# A minibinder against a HemS/ChuX domain protein

The target is an archaeal haemin-degrading HemS/ChuX domain-containing protein.

Target sequence: MLFDLLSDIVKIDDVLLIIKNNVAVSETRSNSLSIRQKEKWITIGDNDGPSHMHINSELITHAEFVEEQKPDLISFSIRFYDQNQERVIGAFFTKMYDLNNHLVVGRKKIYDDLNQKYGSKIKF

Starting binder, 84 residues: NRPLTVEDLEEEALDPFDLVLRILRAAGPGALRRLLRVYRRRGLDAAVRFFERAVRREGFAELVARYSDRMIEEGVAEIISRLQ

Backbone model:
Amino acid sequence: MLFDLLSDIVKIDDVLLIIKNNVAVSETRSNSLSIRQKEKWITIGDNDGPSHMHINSELITHAEFVEEQKPDLISFSIRFYDQNQERVIGAFFTKMYDLNNHLVVGRKKIYDDLNQKYGSKIKF
Amino acid sequence: NRPLTVEDLEEEALDPFDLVLRILRAAGPGALRRLLRVYRRRGLDAAVRFFERAVRREGFAELVARYSDRMIEEGVAEIISRLQ
């Protein structure tokens, strides 16, 4: 269900999609992005837009919902891995806290509903 | 809770709003009110310089350098908008 999960993520505003290697980090905000699939290739973003990415769906083997305690808050992400257990894509939920450092209930519900829909650990 | 470090933030993806908010909170409990006061007295450029001083004081200058001046200005402006 990789395409369904990515489609649900892209429809959520203020999620940062991360592709990184040892020399660069590419960060793409989910807002107003399209998503489609043709054969194995999932494309996020319009071809005639400022940027887009092509994801080889055959190379992503599993994903997990991650809640990580940081010194100041809990970070909420969905992480995608290849067969070598390397994180190849990260989806980081932003604006999860208000100015008073309180969790934004509506955004947490979105994360939790998605986690319930797919489970915390997903095999593709 | 231990002090927030550059390494804690580098592992995440942060938009400018979250970046500015988290650094100002690390700077102390009155930092957001002081930012708003600086803005009201001297405008957005002065508020950005206030934030940049906090960045240096808290040890986040190298991390913040990954963000353009425009992105930092947008993050500061969004914080101010929400404080008003």

Every structure and binding effect described here is computed, not measured.

## Helices facing target L99 and D72

The first mutant changes the starting binder, the initial parent, by L21I and E78R. Binder L21, on helix 2, rests against target L99, and E78, on helix 6, forms a salt bridge with target K95. The pair leaves a far weaker predicted binder, so the parent stays. No reliable bound arrangement emerges. Isoleucine may fit poorly where leucine sat, and arginine may repel target K95, but the effects cannot be separated.

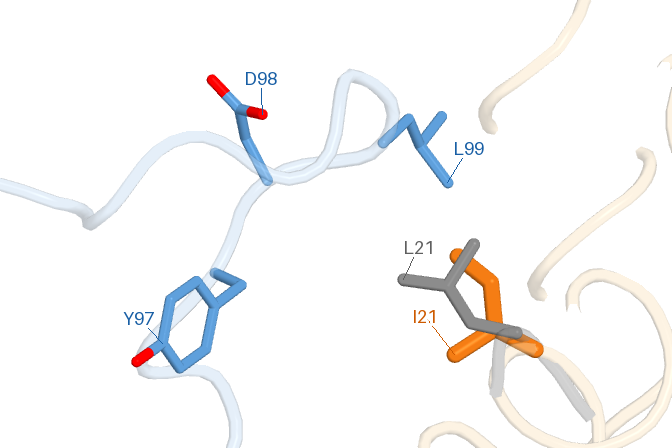
L21I beside target Y97, D98 and L99, with the old side chain gray, the new one orange and target residues blue. The close-ups each come from a single predicted structure, whose polar contacts are dashed; some don't hold up in repeat predictions, and the text doesn't count them.

Next come R2H and R22I. Binder R2 lies against target P71, while R22, on helix 2, pairs with target D72 and touches L73. The modeled complex suggests that binding hardly changes, and the parent is kept. H2 still meets target P71, and I22 keeps target L73 without the salt bridge, which therefore looks dispensable here.

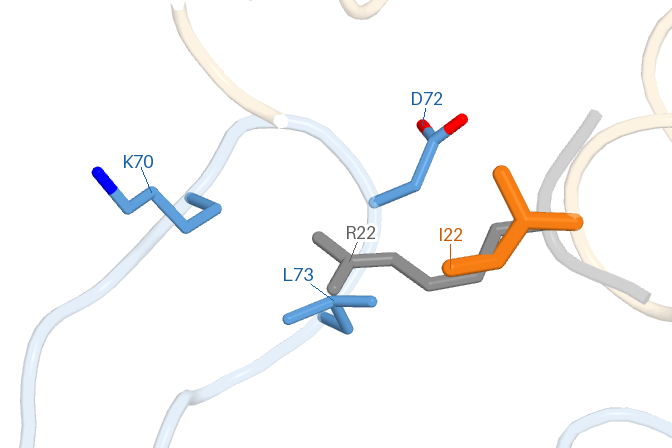
R22I with target K70, D72 and L73.

V55A and L83A shorten two side chains. Binder V55, on helix 4, has no stable target contact, and L83, on helix 6, leans on target L99. The predicted binding call is an improvement, and this mutant becomes the parent. A83 only grazes target L99, but binder I79 now packs there, and binder R25 gains a hydrogen bond to the backbone of target D98. Smaller side chains may let the helices settle differently, though neither change can be credited alone.

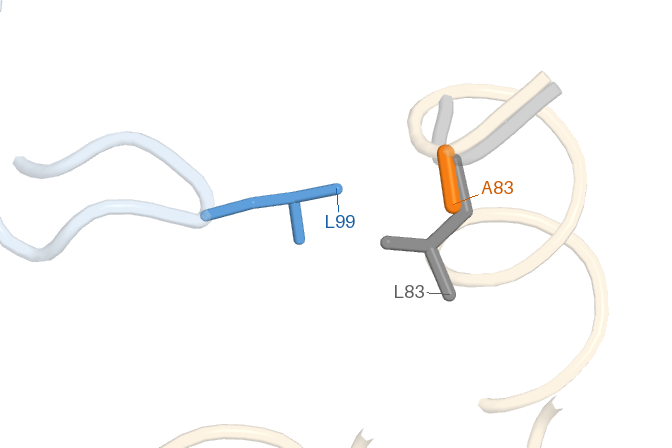
L83A next to target L99.

D18N and L21M both fall on helix 2, where D18 hydrogen-bonds to the backbone of target K95 and L21 contacts target L99. They leave the binder much weaker in prediction and are dropped. The model cannot place this mutant with confidence. Neutral asparagine may accept the backbone hydrogen bond less well than aspartate, and flexible methionine may pack less firmly than leucine.

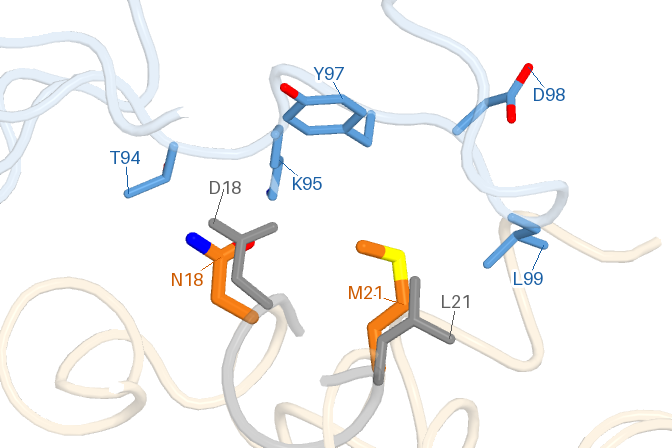
L21M and D18N near target T94, K95, Y97, D98 and L99.

D8Y is paired with L21F. Binder D8, on helix 1, touches target P71 and hydrogen-bonds through its backbone to target K70, while L21 sits on target L99. Modeling suggests much looser binding, so the parent stands. Y8 lies against target K70 and P71 and hydrogen-bonds to D72, and F21 still reaches target L99. In the binder's loop, E12 trades a hydrogen bond with target S75 for a salt bridge with K70, and A13 leaves target L16 and F92 for E27. The larger rings may pull this loop off its hydrophobic patch.

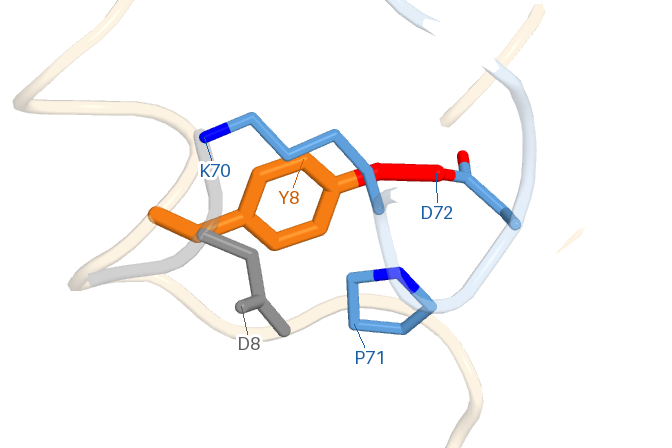
D8Y beside target K70, P71 and D72.

L21F now comes with E78R. In this parent, L21 contacts target L99 and E78 only brushes target K95. Predicted binding is greatly weakened, and neither change is kept. There is no trustworthy complex to inspect. Crowding by the ring and added positive charge near target K95 are both plausible causes.

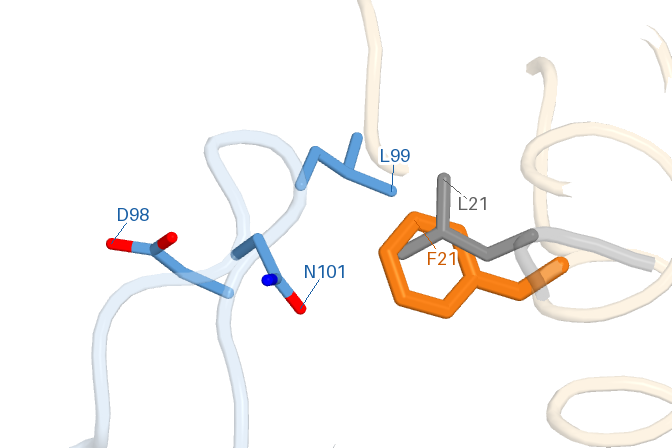
L21F with target D98, L99 and N101.

## Polar contacts around target E27, R29 and K95

E10Y replaces a helix 1 glutamate that skims target K20, and R66Q replaces a helix 5 arginine paired with target E27. The changes leave about as good a predicted binder, and the parent is retained. Neither new residue holds a steady contact, and binder L4, D8 and E12 lose their respective links to target P71, K70 and S75. These links and the R66 salt bridge seem to contribute little.

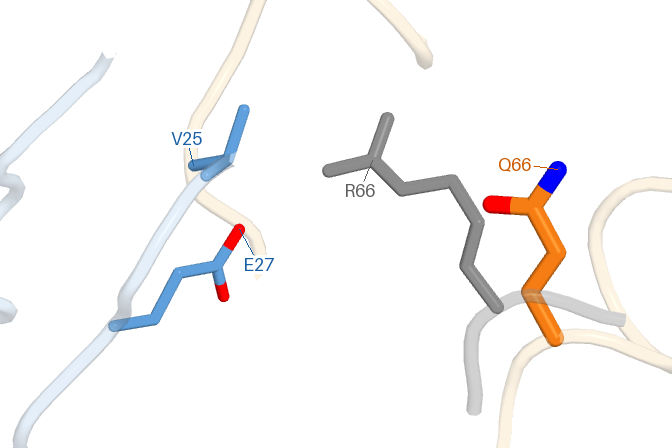
R66Q near target V25 and E27.

The next mutant carries D15Y and R66K. Binder D15, in the loop before helix 2, pairs with target R29 and touches T94, while R66 pairs with target E27. The modeled complex suggests looser binding, so both are set aside. Y15 lies against target R29 and T94 without the charge pair, and K66 makes no lasting contact. Binder A13 shifts from target F92 toward E27, and binder D8 and R25 lose hydrogen bonds. Since losing the R66 bridge is tolerated in the previous mutant, D15Y is the likelier cause.

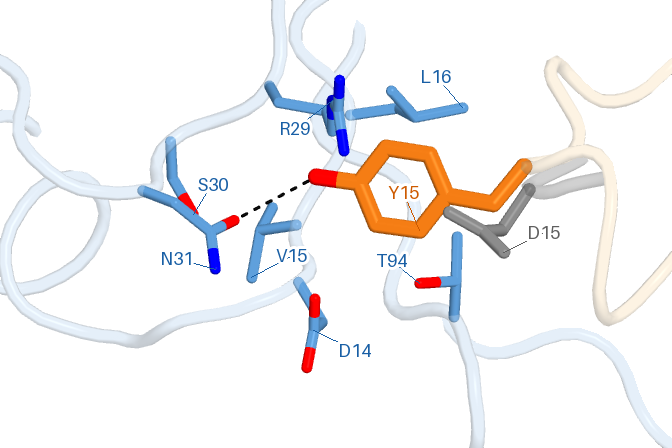
D15Y among target residues including L16, R29 and T94.

E10D and D18Y alter binder E10, at the fringe of target K20, and D18, bonded to the backbone of target K95. The computed call is far weaker binding, and the parent stays. The mutant has no dependable placement. Tyrosine probably cannot reproduce the hydrogen bond of a short carboxylate, although E10D may contribute.

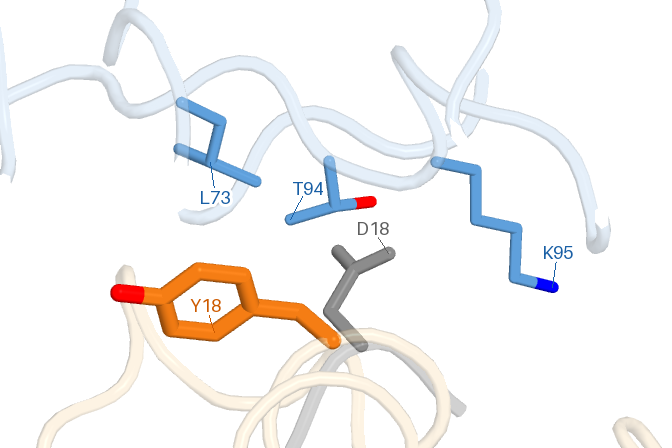
D18Y laid onto the parent's pose, with target L73, T94 and K95.

D18Y is also combined with R2M, changing the binder residues that meet the target's K95 backbone and P71, respectively. This leaves a much weaker predicted binder, which is discarded. Its position on the target is again uncertain. A similar loss with different partner changes points to D18Y as the likely cause.

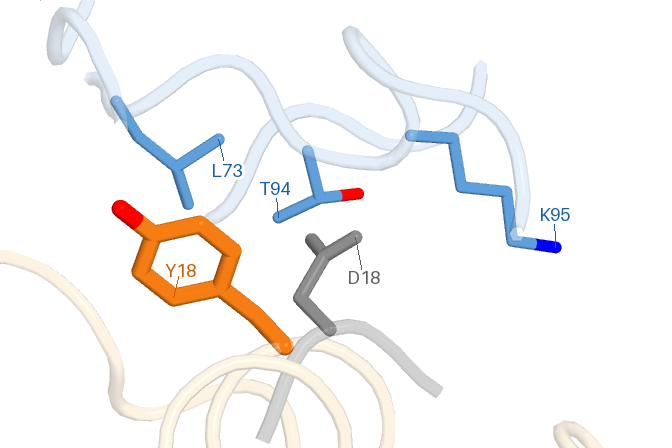
D18Y beside target L73, T94 and K95.

## The binder loop over target I18 and F92

N1G changes the binder's first residue, which grazes target P71, and A13P changes a loop residue seated on target L16, I18 and F92. The model suggests essentially unchanged binding, so the parent remains. G1 still grazes target P71, and P13 keeps target I18 and F92 but not L16. Binder R25 swaps hydrogen bonds to the backbone of target D98 and L99 for a salt bridge with D72, and binder D8 loses its bond to target K70. The patch appears to accept either compact side chain.

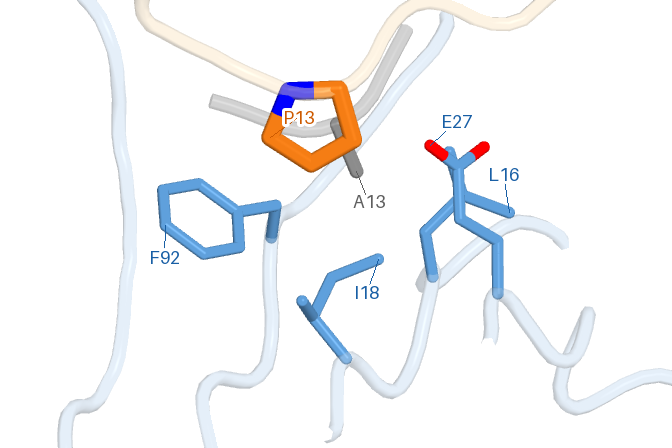
A13P with target L16, I18, E27 and F92.

A13P is next paired with L63V. Binder A13 covers target L16, I18 and F92, while L63, on helix 5, has no regular target contact. Predicted binding is improved, making this the new parent. P13 contacts target I18, E27 and F92, and V63 stays off the target. Binder L4 loses its packing on target P71 and D72, and binder D8 its bond to target K70. Proline may stiffen the loop and valine may adjust internal packing, but A13P brings no gain alongside N1G, so it cannot take sole credit.

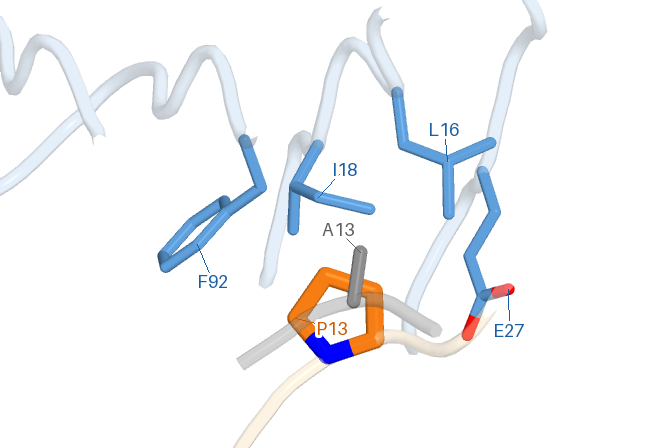
A13P against target L16, I18, E27 and F92.

L4R and E12W follow. Binder L4 now only brushes target D72, whereas E12 lies against target K70 and F92 and hydrogen-bonds to S75. The pair leaves a weaker predicted binder and is not kept. R4 finds no stable partner, and W12 touches target L73 in place of the glutamate's partners. Binder R2 and D8 lose target P71, and binder R25 loses a hydrogen bond to target N101. The indole may be too bulky for this partly polar site, though L4R could also unsettle the N-terminus.

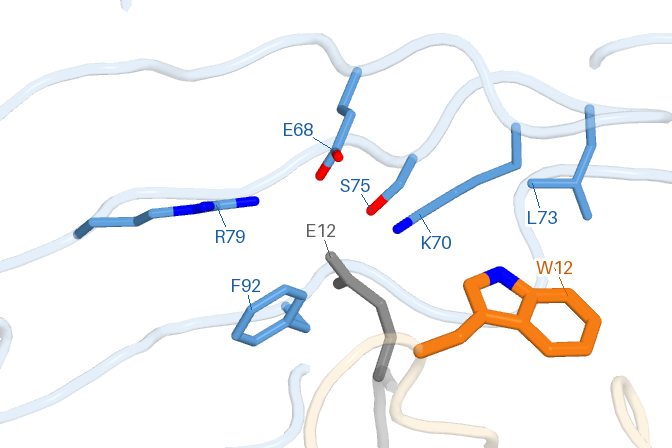
E12W among target residues including K70, L73, S75 and F92.

E11D shortens a helix 1 glutamate that pairs with target K70 near the like-charged E68. With it, P13A reverts the proline lying on target I18, E27 and F92. Modeling suggests about the same binding, and the parent keeps E11 and P13. D11 only skims target K20, K70 and R87, while A13 returns to target L16, I18 and F92. Losing the salt bridge may be offset by less repulsion, and alanine and proline again look comparable.

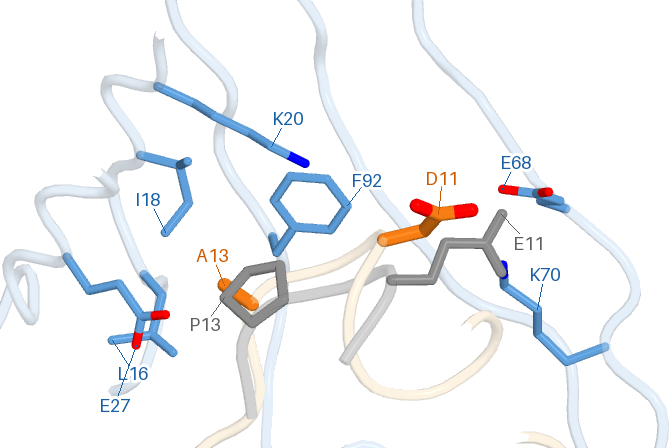
P13A and E11D near target residues including L16, I18, K70 and F92.

## The target's P71–L73 turn and the binder's N-terminus

R22F and R66N replace two binder arginines, the first paired with target D72 and touching L73, the second paired with target E27. The predicted call is greatly weakened binding, and the parent stands. F22 contacts target D72, L73 and Y97, and N66 has no steady partner. Binder L21 gains target Y97 and D98, while binder R25 moves its hydrogen bond from target N101 to the D72 backbone. Each salt bridge looks expendable in earlier mutants, so the cost may come from losing both or from the ring displacing helix 2.

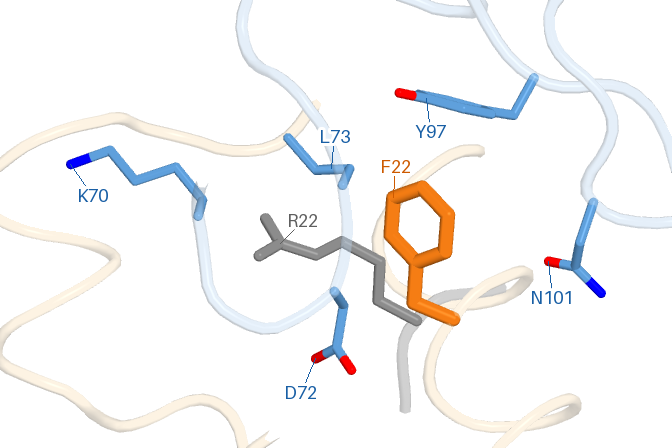
R22F with target K70, D72, L73, Y97 and N101.

N1G is now combined with E58A. Binder N1 lightly touches target P71, and E58, on helix 4, has no consistent target contact. The changes leave a stronger predicted binder, which becomes the parent. G1 and A58 are no more engaged than the residues they replace. Elsewhere, binder L4 regains target D72, binder E12 pairs with target K20, and binder R66 loses its bridge to target E27. Direct contacts do not explain the gain, though alanine may stabilize helix 4.

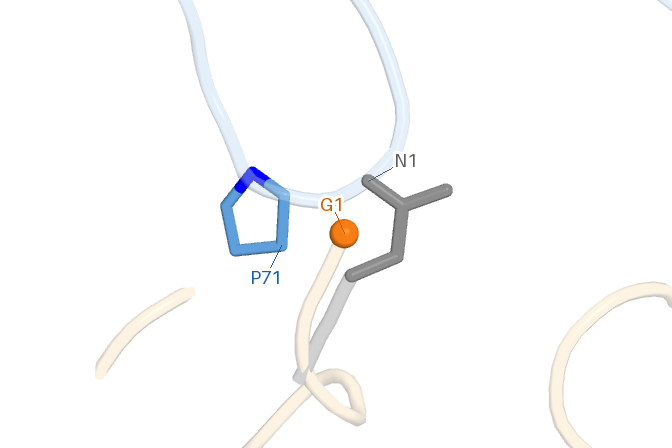
N1G beside target P71.

L4Y and L21W put aromatic rings in place of binder leucines that rest on target D72 and L99, respectively. The prediction suggests far looser binding, and the parent is unchanged. No bound geometry is reliable enough to read. Tryptophan may overfill the space beside target L99, in line with a need for leucine's shape, but L4Y is not tested alone.

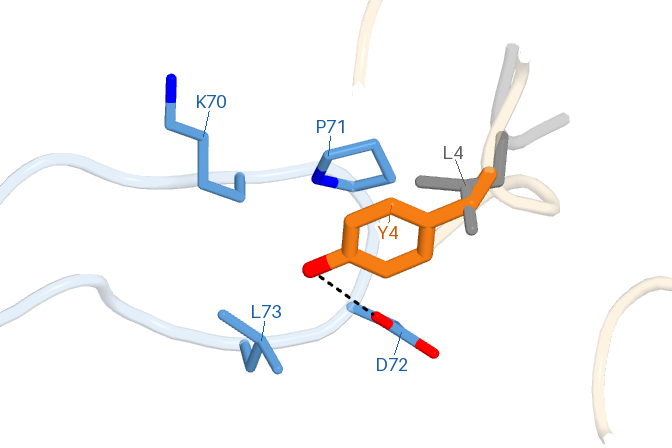
L4Y with target K70, P71, D72 and L73.

## The target's strands and binder helix 6

P13H changes the loop proline, now lying on target I18, V25 and E27, and E74W changes a helix 6 glutamate paired with target R29. Computed binding is weakened, so neither is carried forward. H13 contacts target I18, V25 and F92 and hydrogen-bonds to E27, while W74 lies against target R29. Binder E11 and E12 lose their salt bridges to target K70 and K20, although E12 now touches K70 and binder E78 pairs with target K95. The new contacts apparently do not repay the lost charge pairs.

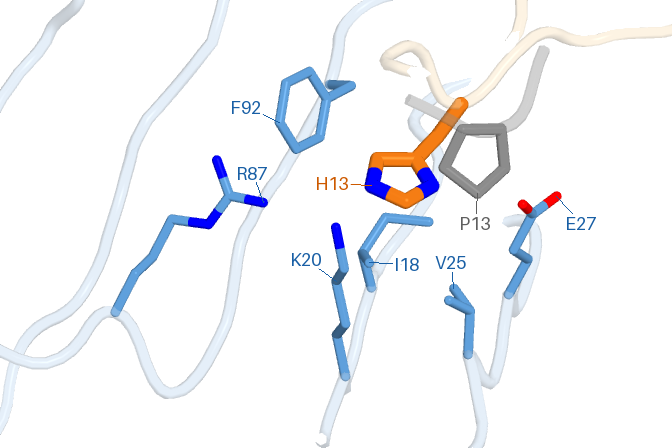
P13H among target residues including I18, V25, E27 and F92.

D18K reverses the charge of the binder residue bonded to the backbone of target K95. Its partner, R82Y, replaces a helix 6 arginine that touches target L99 near the like-charged K95. Together they leave a far weaker predicted binder, and the parent is kept. The complex is too uncertain to show contacts. Lysine cannot accept a hydrogen bond as aspartate does, which probably outweighs any repulsion relieved by R82Y.

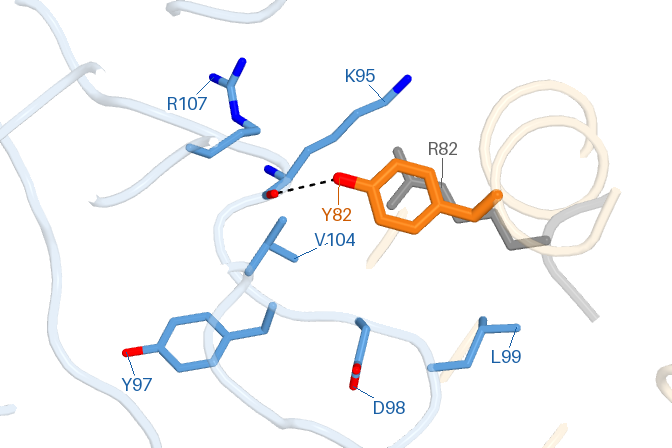
R82Y near target residues including K95, Y97, D98 and L99.

## The whole interface

The best design carries N1G, A13P, V55A, E58A, L63V and L83A. It is predicted to bind far better than the start, and its interface is modeled with confidence.

Final binder: GRPLTVEDLEEEPLDPFDLVLRILRAAGPGALRRLLRVYRRRGLDAAVRFFERAARRAGFAEVVARYSDRMIEEGVAEIISRAQ

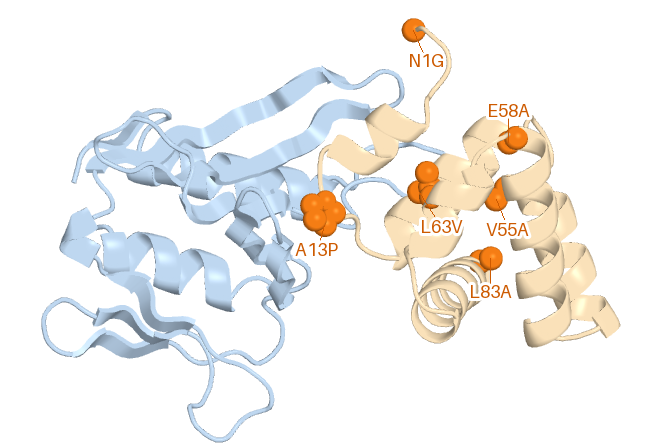
The final complex, with the target pale blue, the binder pale orange and side chains that differ from the start as orange spheres.

The predictions favor a binder anchored by helix 2, with aspartate at 18 for the backbone of target K95 and leucine at 21 for target L99. Every mutant altering either position fares far worse, even with conservative replacements, although each also carries a second change. Binder F17, I79 and R82 complete the packing around target L99, and alanine is enough at 83.

In the binder's loop, the models favor a compact alanine or proline at 13 over the hydrophobic patch around target I18. They also favor acidic side chains facing the target's basic ones: binder E12 toward target K20 and R87, and binder D15 and E74 toward target R29. The salt bridges from binder E11, R22 and R66 each appear dispensable. Every gain includes a smaller side chain away from the interface, at 55, 58 or 63, though none of these is isolated.

The predictions argue against replacing binder D18 or L21, and against putting bulky aromatics in place of charged interface residues, even where the ring finds new contacts.